# Interface chemistry of a nanobody designed against a Burkholderiales esterase

The target was an esterase from Burkholderiales, of which the sequence used may represent a single domain. The site comprised a stretch of β-strand, the helices flanking it and nearby loops. The binder was a 124-residue nanobody, numbered sequentially along its chain rather than by an antibody convention. All structures and binding outcomes described here were predicted computationally, and none was measured.

Target sequence: MVTAVQPASPPPYVFVPRTARPQLLFVLLHGESAQPDQLFALSDAIKQAFPSAVVVIPYAFESAERAGMSGYFWIDPLTSGQMRTAAQEAEHRARRMNQAVSRLAAMVRRLQQQYGITGQQTALAGFSQGASMALEAAHAEPDLAGRILAFSGLYARRPAAVPPATVLHFFHGANDQQVSVDEVESTLARLGELQADATLDVASGIGHELHDALIRQAIVRLQTCVPLRSWEEALSALESDLRNEAQSRNGTNHQLH

Starting nanobody: QVQLQESGGGLVQAGGSLRLSCAASGRIRLLEAIGWFRQAPGKEREFVAAVGLKKENKYYADSVKGRFTISRDNAKNTVFLQMNSLKPEDTAVYYCAGHRHLRDPQNFGPMYYWGKGTQVTVSS

Co-folded model of the target and the binder:
Amino acid sequence: MVTAVQPASPPPYVFVPRTARPQLLFVLLHGESAQPDQLFALSDAIKQAFPSAVVVIPYAFESAERAGMSGYFWIDPLTSGQMRTAAQEAEHRARRMNQAVSRLAAMVRRLQQQYGITGQQTALAGFSQGASMALEAAHAEPDLAGRILAFSGLYARRPAAVPPATVLHFFHGANDQQVSVDEVESTLARLGELQADATLDVASGIGHELHDALIRQAIVRLQTCVPLRSWEEALSALESDLRNEAQSRNGTNHQLH
Amino acid sequence: QVQLQESGGGLVQAGGSLRLSCAASGRIRLLEAIGWFRQAPGKEREFVAAVGLKKENKYYADSVKGRFTISRDNAKNTVFLQMNSLKPEDTAVYYCAGHRHLRDPQNFGPMYYWGKGTQVTVSS
């Protein structure tokens, strides 16, 4: 029986290490109305930094052709044309989100099984809608990934909890006109209330784009970076010096001259 | 929204000096510290120096102590890195970075603000 108007999405791009055993899995999720080539620069940076990484760049699930656009969407932006109340429309949209997230999580788990890679060895990265998908998938499946790289995107729904074993890294352009830095900072504040392990890196002079500046920051974060640990040590030393000097002035300066 | 802009990079002979500037704009009062990182081709990004914005205490990586000095012009919200006795191994892109961390009980995750970087090349 042939009744489908829309063909299935093309197969993913898959890059497997030539000489090393696979030890890491990166799944890279493109933005709305886009396709895998949007992520090629990120893929290249990951392959250079992590020679043992499998990098997978799937096509999103829905062709944008019905919307009069090119590329693919994780969740079809069009309503069905049925008359719905606002509450019914919100419920329909939530159901479609849950279905897409479940499908993505299943894809990630199949890849993990295929390459013998755990959630802790897995990173999900996404740009814009793809970032939302990565964040929502990790929320729905708490042991799915050890790291999330969210580029210029936010949760689709305000988070009420976060997976305890997942580190969340947000990367954003200071001049993003589609998702403001204020919204991302508010998200980090909420994640802090939830005691999540989350970071935000903001690049000056960058808009809503997967710019090389954001990619470079992501590589730093992925390396559990010795330079960032040195920065954190410097900040801790600066804070300790402030406390020690305050205590010294208040209680121990017997050698004032 | 905090924005950082580096300037002052360039080409210099070994033993020479350069002064880098980092102009900060926006909600700068939210930052706890401003500092410098660098990244050479094929190497990981490394910390160079930082200054706390309240106390103005300073911290340097061992590799640059005695040669580099970080300072601040409070009136213009500018942080400087004076680099003396430059060596070829100092060749890198230098990034200005700002750090914001709320030490309140709510415990926000760390927020870092980065400039685009400025190239420093030290020829032998």

Initially, the end of the nanobody's CDR3 and the adjoining framework residue W114 lay along the target strand, hydrogen bonding to L200, V202 and S204. CDR2 and the framework residues F37 and F47 met the target helix bearing W231 and L238. Each round mutated the best design so far, termed the parent.

## Round 1: R100H/P110W

In CDR3, R100 formed a salt bridge with target E185, while P110 packed on T199 and shared a backbone hydrogen bond with L200. The R100H/P110W binder was predicted to match the parent, which was retained.

H100 had no steady contact. W110 kept the backbone bond and packed on target E232, and binder L102 gained contact with A189. The salt bridge may have been dispensable, or its loss offset by the new packing.

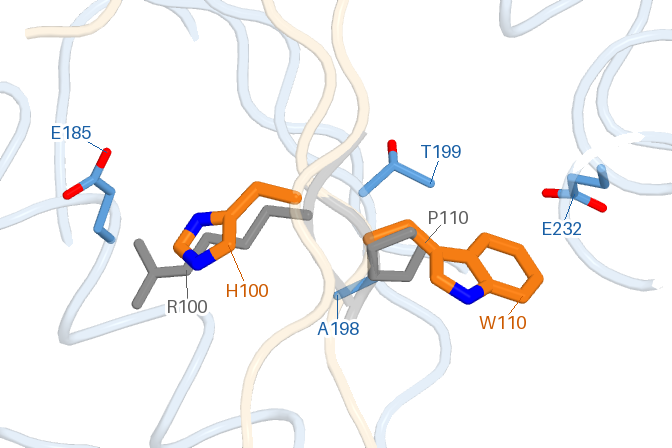
R100H/P110W near target E185, T199 and E232, with old side chains in gray, new ones in orange and target residues in blue. Dashes in these pictures mark polar contacts in a single prediction; only those that persist from model to model count as bonds in the text.

## Round 2: Y113N

The CDR3 residue Y113 hydrogen bonded to target E185 and packed on V202. With Y113N, the binder was expected to bind far less avidly than the parent.

The variant could not be placed on the target with confidence. Asparagine can donate hydrogen bonds, but it was probably too short to reach E185 and too polar to cover V202.

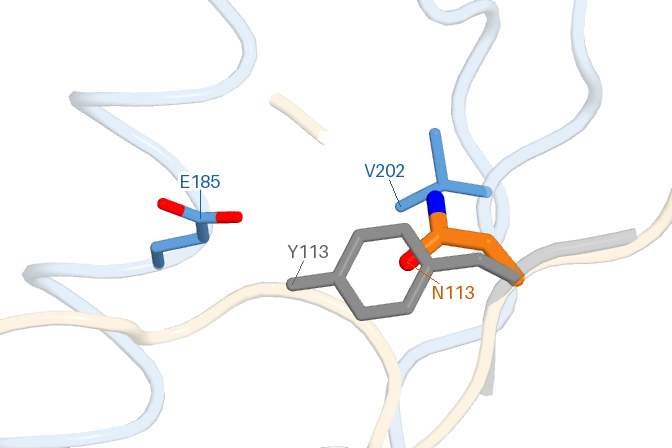
Y113N laid onto the parent's pose, with target E185 and V202.

## Round 3: N57G/Y112T

N57, in CDR2, packed on target L238. Y112, in CDR3, paired its backbone with L200 and V202 and packed against R221 and W231. For N57G/Y112T, the predicted strength of binding shrank sharply.

No reliable binding mode emerged. Threonine suits a strand but cannot supply the broad surface of an aromatic ring, a plausible cause that could not be separated from the loss of the N57 side chain.

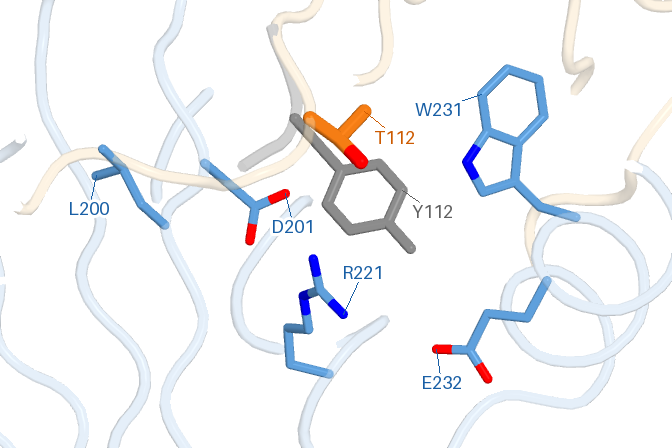
Y112T laid onto the parent's pose, with target L200, D201, R221, W231 and E232.

## Round 4: P110S

This mutation replaced the CDR3 proline that rested on target T199 and bonded through its backbone to L200. Under P110S, the modelled affinity moved upward, and the variant became the parent.

S110 kept the L200 bond and added a backbone hydrogen bond with A198. Unlike proline, serine has an amide hydrogen to donate, which probably let the strand pairing extend. Tryptophan also has one, yet made no such bond in round 1, so a small side chain may have mattered too.

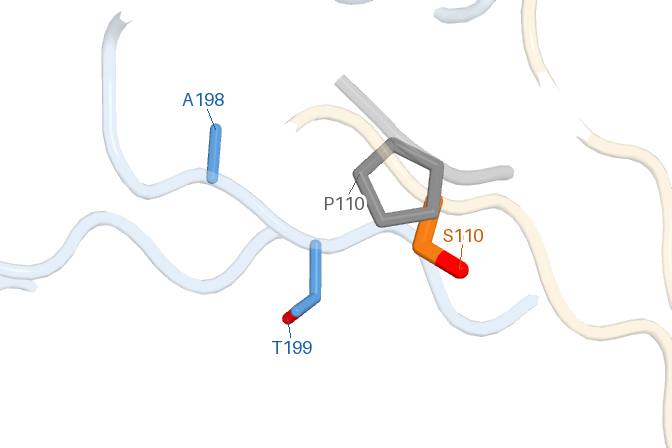
P110S beside target A198 and T199.

## Round 5: R100Y/Y112P

R100 was salt-bridged to target E185, and Y112 both paired with the target strand and packed on R221 and W231. The R100Y/Y112P binder was predicted to underperform the parent by a wide margin.

Its position on the target was uncertain. Proline at 112 removed both the aromatic ring and a backbone donor, making it the likelier cause, although R100Y may have contributed.

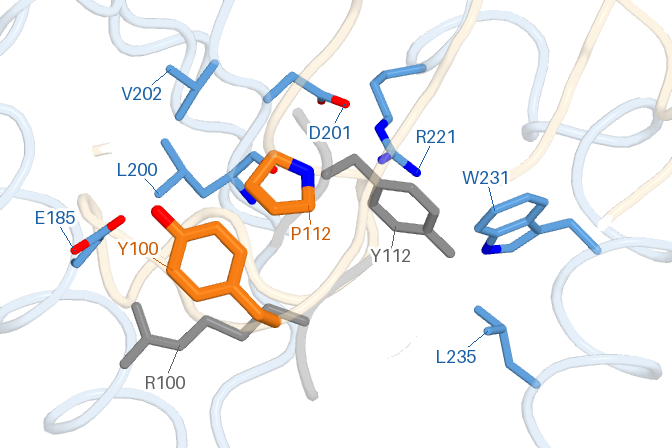
R100Y/Y112P laid onto the parent's pose, with target residues including E185, L200, V202 and W231.

## Round 6: Y112S/Y113R

Of these adjacent CDR3 tyrosines, Y112 faced target R221 and W231, and Y113 faced E185 and V202. The Y112S/Y113R binder was expected to bind much less avidly than the parent.

The model found no convincing complex. Arginine could in principle pair with E185, but any such attraction apparently failed to compensate for removing both rings.

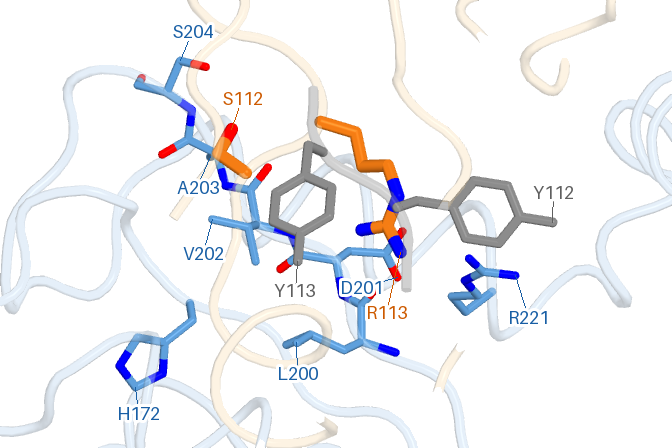
Y112S/Y113R laid onto the parent's pose, with target L200 to S204 and R221.

## Round 7: N57D/H99Y

In the parent, N57 packed on target L238 and hydrogen bonded to D241, while H99 of CDR3 packed on W231 and L235. For N57D/H99Y, the predicted strength of binding persisted, and the parent was kept.

Neither new residue held a steady contact, so the contacts did not explain the unchanged outcome. An aspartate near target D241 would be expected to suffer repulsion, which might have masked a benefit from the tyrosine.

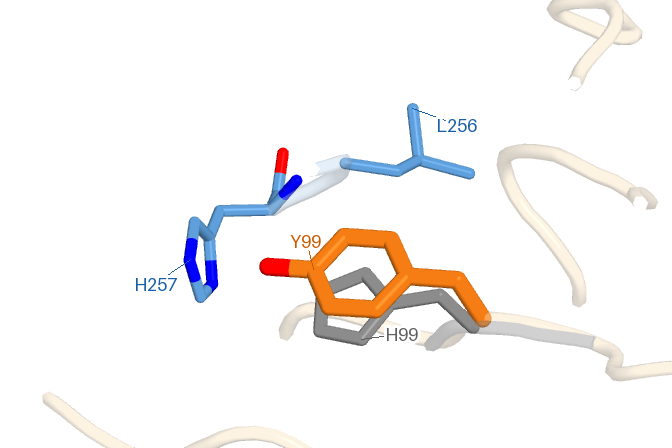
H99Y, with the parent laid onto the variant's pose and target L256 and H257 drawn.

## Round 8: R100M/Y113W

Both original residues engaged target E185, R100 by a salt bridge and Y113 by a hydrogen bond, and the tyrosine also covered V202. Under R100M/Y113W, the computed affinity moved steeply downward.

No dependable pose was obtained. Tryptophan is aromatic but bulkier and lacks the hydroxyl, suggesting that position 113 needed tyrosine's particular shape and reach. Losing both polar links to E185 at once could also have been responsible.

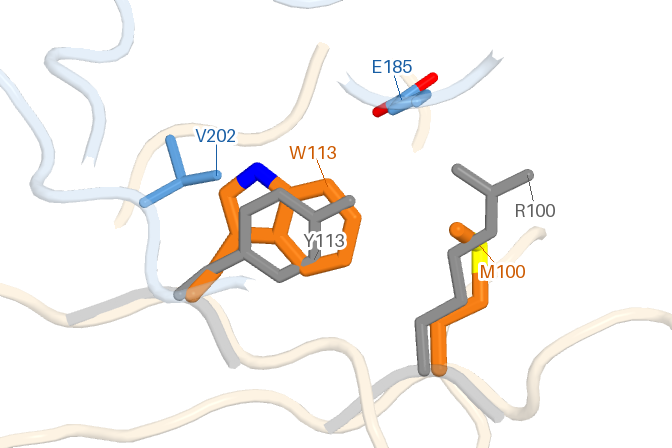
R100M/Y113W with target E185 and V202.

## Round 9: F108T/M111H

Within CDR3, F108 only grazed target residues Q195 to A198, whereas M111 packed on E185, L188 and L200. The F108T/M111H binder was predicted to underperform the parent.

T108 made no lasting contact, and H111 retained L188 and L200 but lost E185. New packing of binder K55 on L242 and Y112 on L228 did not compensate. A rigid, polar imidazole probably suited the leucine patch less well than flexible methionine, though F108T was not tested alone.

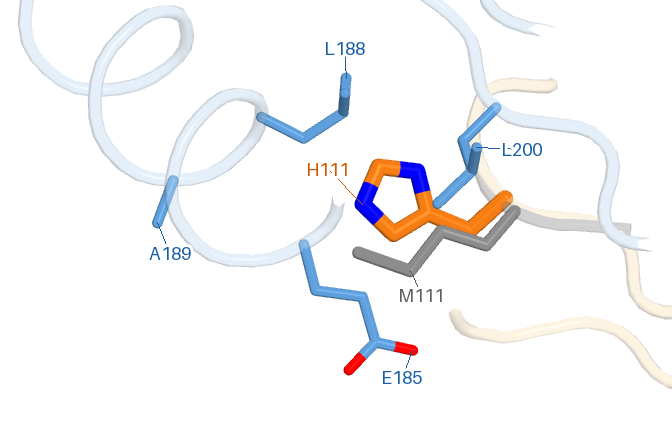
M111H among target E185, L188, A189 and L200.

## Round 10: H99Y/F108R

H99 lay against target W231 and L235, and F108 brushed the segment from Q195 to A198. The H99Y/F108R binder was expected to bind more avidly than the parent, and replaced it.

Y99 packed on and hydrogen bonded to target E239, presumably using its greater reach, while R108 lightly touched A196 and A198. Arginine may have suited this peripheral position near the acidic D197, but no salt bridge appeared. Since H99Y had brought no predicted gain alongside N57D, neither mutation could be credited alone.

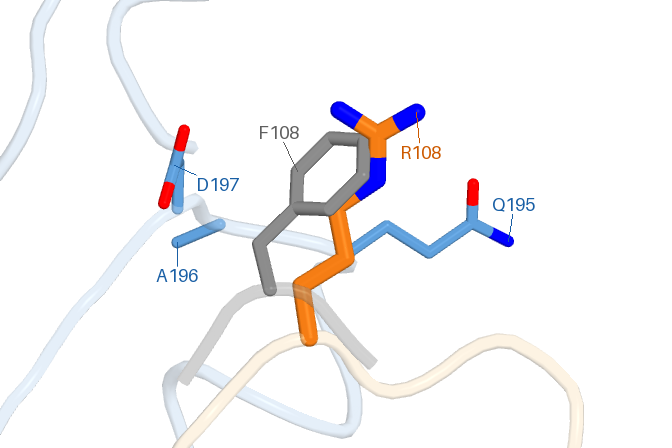
F108R beside target Q195, A196 and D197.

## Round 11: A50M/M111E

A50, in CDR2, made marginal contact with target L238, and M111 packed on E185, L188 and L200. For A50M/M111E, the predicted strength of binding shrank.

M50 found no stable partner. E111 still packed on L200 but lost L188 and brought its negative charge close to target E185, which gained a salt bridge with binder R27. Repulsion and poorer hydrophobic packing were likely causes, consistent with round 9, though A50M may have shared responsibility.

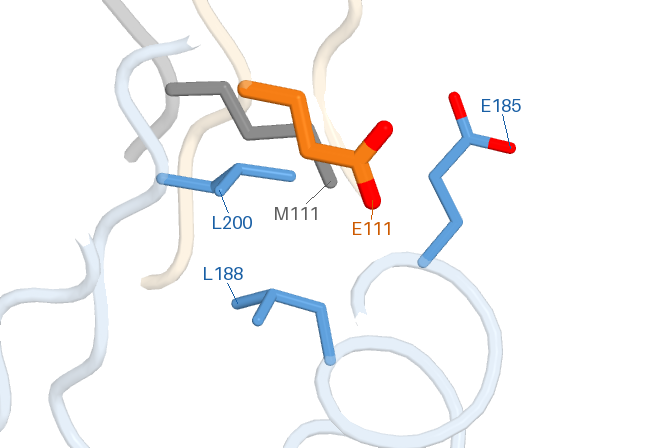
M111E with target E185, L188 and L200.

## Round 12: A33M/R100W

A33, in CDR1, packed on target L238, while R100 by now only skimmed E185. Under A33M/R100W, the modelled affinity moved downward.

M33 packed on W231 and A234, and W100 had no consistent contact. Binder Y59 exchanged its contacts with L238 and D241 for A234, F47 lost A234, and Y112 gained P227. This reshuffling suggested that methionine crowded its neighbours against the helix, although a cost from W100 could not be excluded.

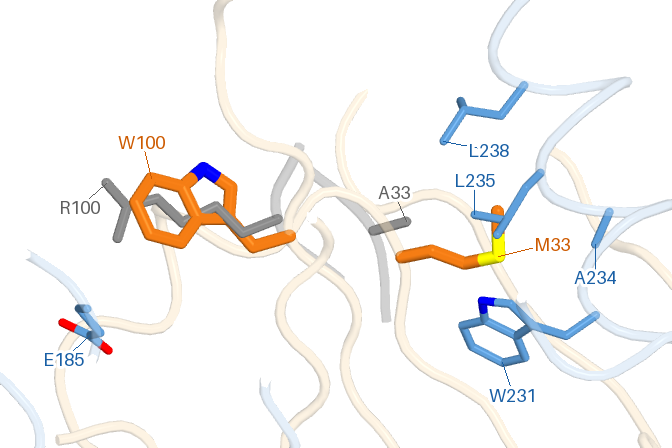
A33M/R100W with target E185, W231, A234, L235 and L238.

## Round 13: N107K/G109A

In CDR3, N107 packed on target G192, and G109 lay in slight contact with A196 and A198. The N107K/G109A binder was predicted to outperform the parent and was carried forward.

K107 merely brushed Q195, and A109 lightly touched L188, G192, A196 and A198. Elsewhere, binder R108 formed a backbone hydrogen bond with A198, L102 packed on L188, and Y59 packed on A234. Replacing flexible glycine may have steadied the loop against the strand, but the mutations' separate effects were unresolved.

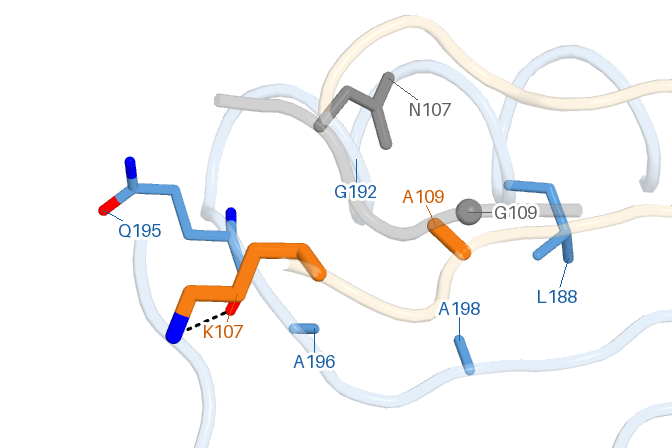
N107K/G109A near target L188, G192, Q195, A196 and A198.

## Round 14: Y59G/L102R

Y59 of CDR2 packed on target A234 and A237, and L102 of CDR3 packed on L188. The Y59G/L102R binder was expected to bind less avidly than the parent.

G59 scarcely reached A237 and L238, and R102 only grazed A189. The framework contacts shifted: F47 left W231 for E233, W114 lost its packing on D201, F37 met S230, and E44 formed a salt bridge with R229. Both mutations removed nonpolar packing, which the new contacts apparently did not replace.

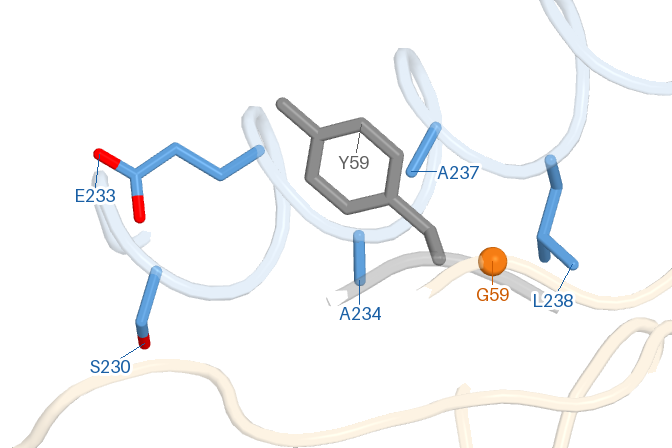
Y59G beside target S230, E233, A234, A237 and L238.

## The final design and what the target favored

The best design came from round 13 and carried H99Y/N107K/F108R/G109A/P110S, all in CDR3. It had a confidently modelled interface and was predicted to bind far better than the starting nanobody.

Final nanobody: QVQLQESGGGLVQAGGSLRLSCAASGRIRLLEAIGWFRQAPGKEREFVAAVGLKKENKYYADSVKGRFTISRDNAKNTVFLQMNSLKPEDTAVYYCAGYRHLRDPQKRASMYYWGKGTQVTVSS

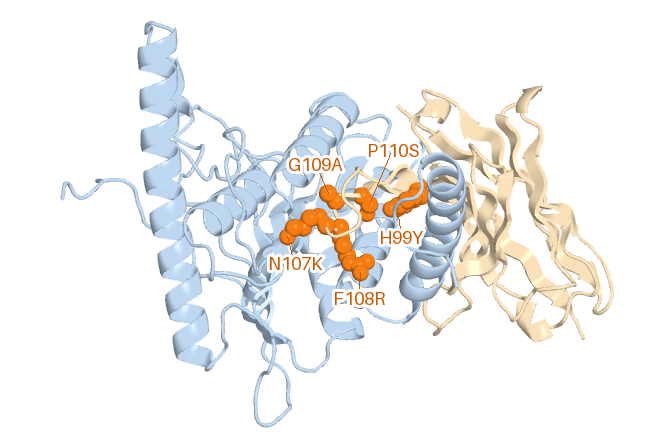
The final complex, with the target in pale blue, the binder in pale orange and the side chains that differ from the start as orange spheres.

The predictions favored a binder that paired its backbone, from position 108 to W114, with the target strand from A198 to S204. They preferred serine to proline at 110, flexible hydrophobic methionine at 111 against L188 and L200, tyrosine at 112 against R221 and W231, and tyrosine at 113 for E185 and V202. Around this core, they favored nonpolar packing by L102 on L188 and by Y59 on A234 and A237. Y99, which in the final model packed on W231 and L235, was supported only in combination, as were K107, R108 and A109.

The changes to avoid were chiefly replacements of Y112 or Y113, since every variant carrying one lost a credible pose. On evidence from paired mutations, the predictions also disfavored polar or acidic residues at 111, added bulk at 33, and the removal of packing at 59 and 102.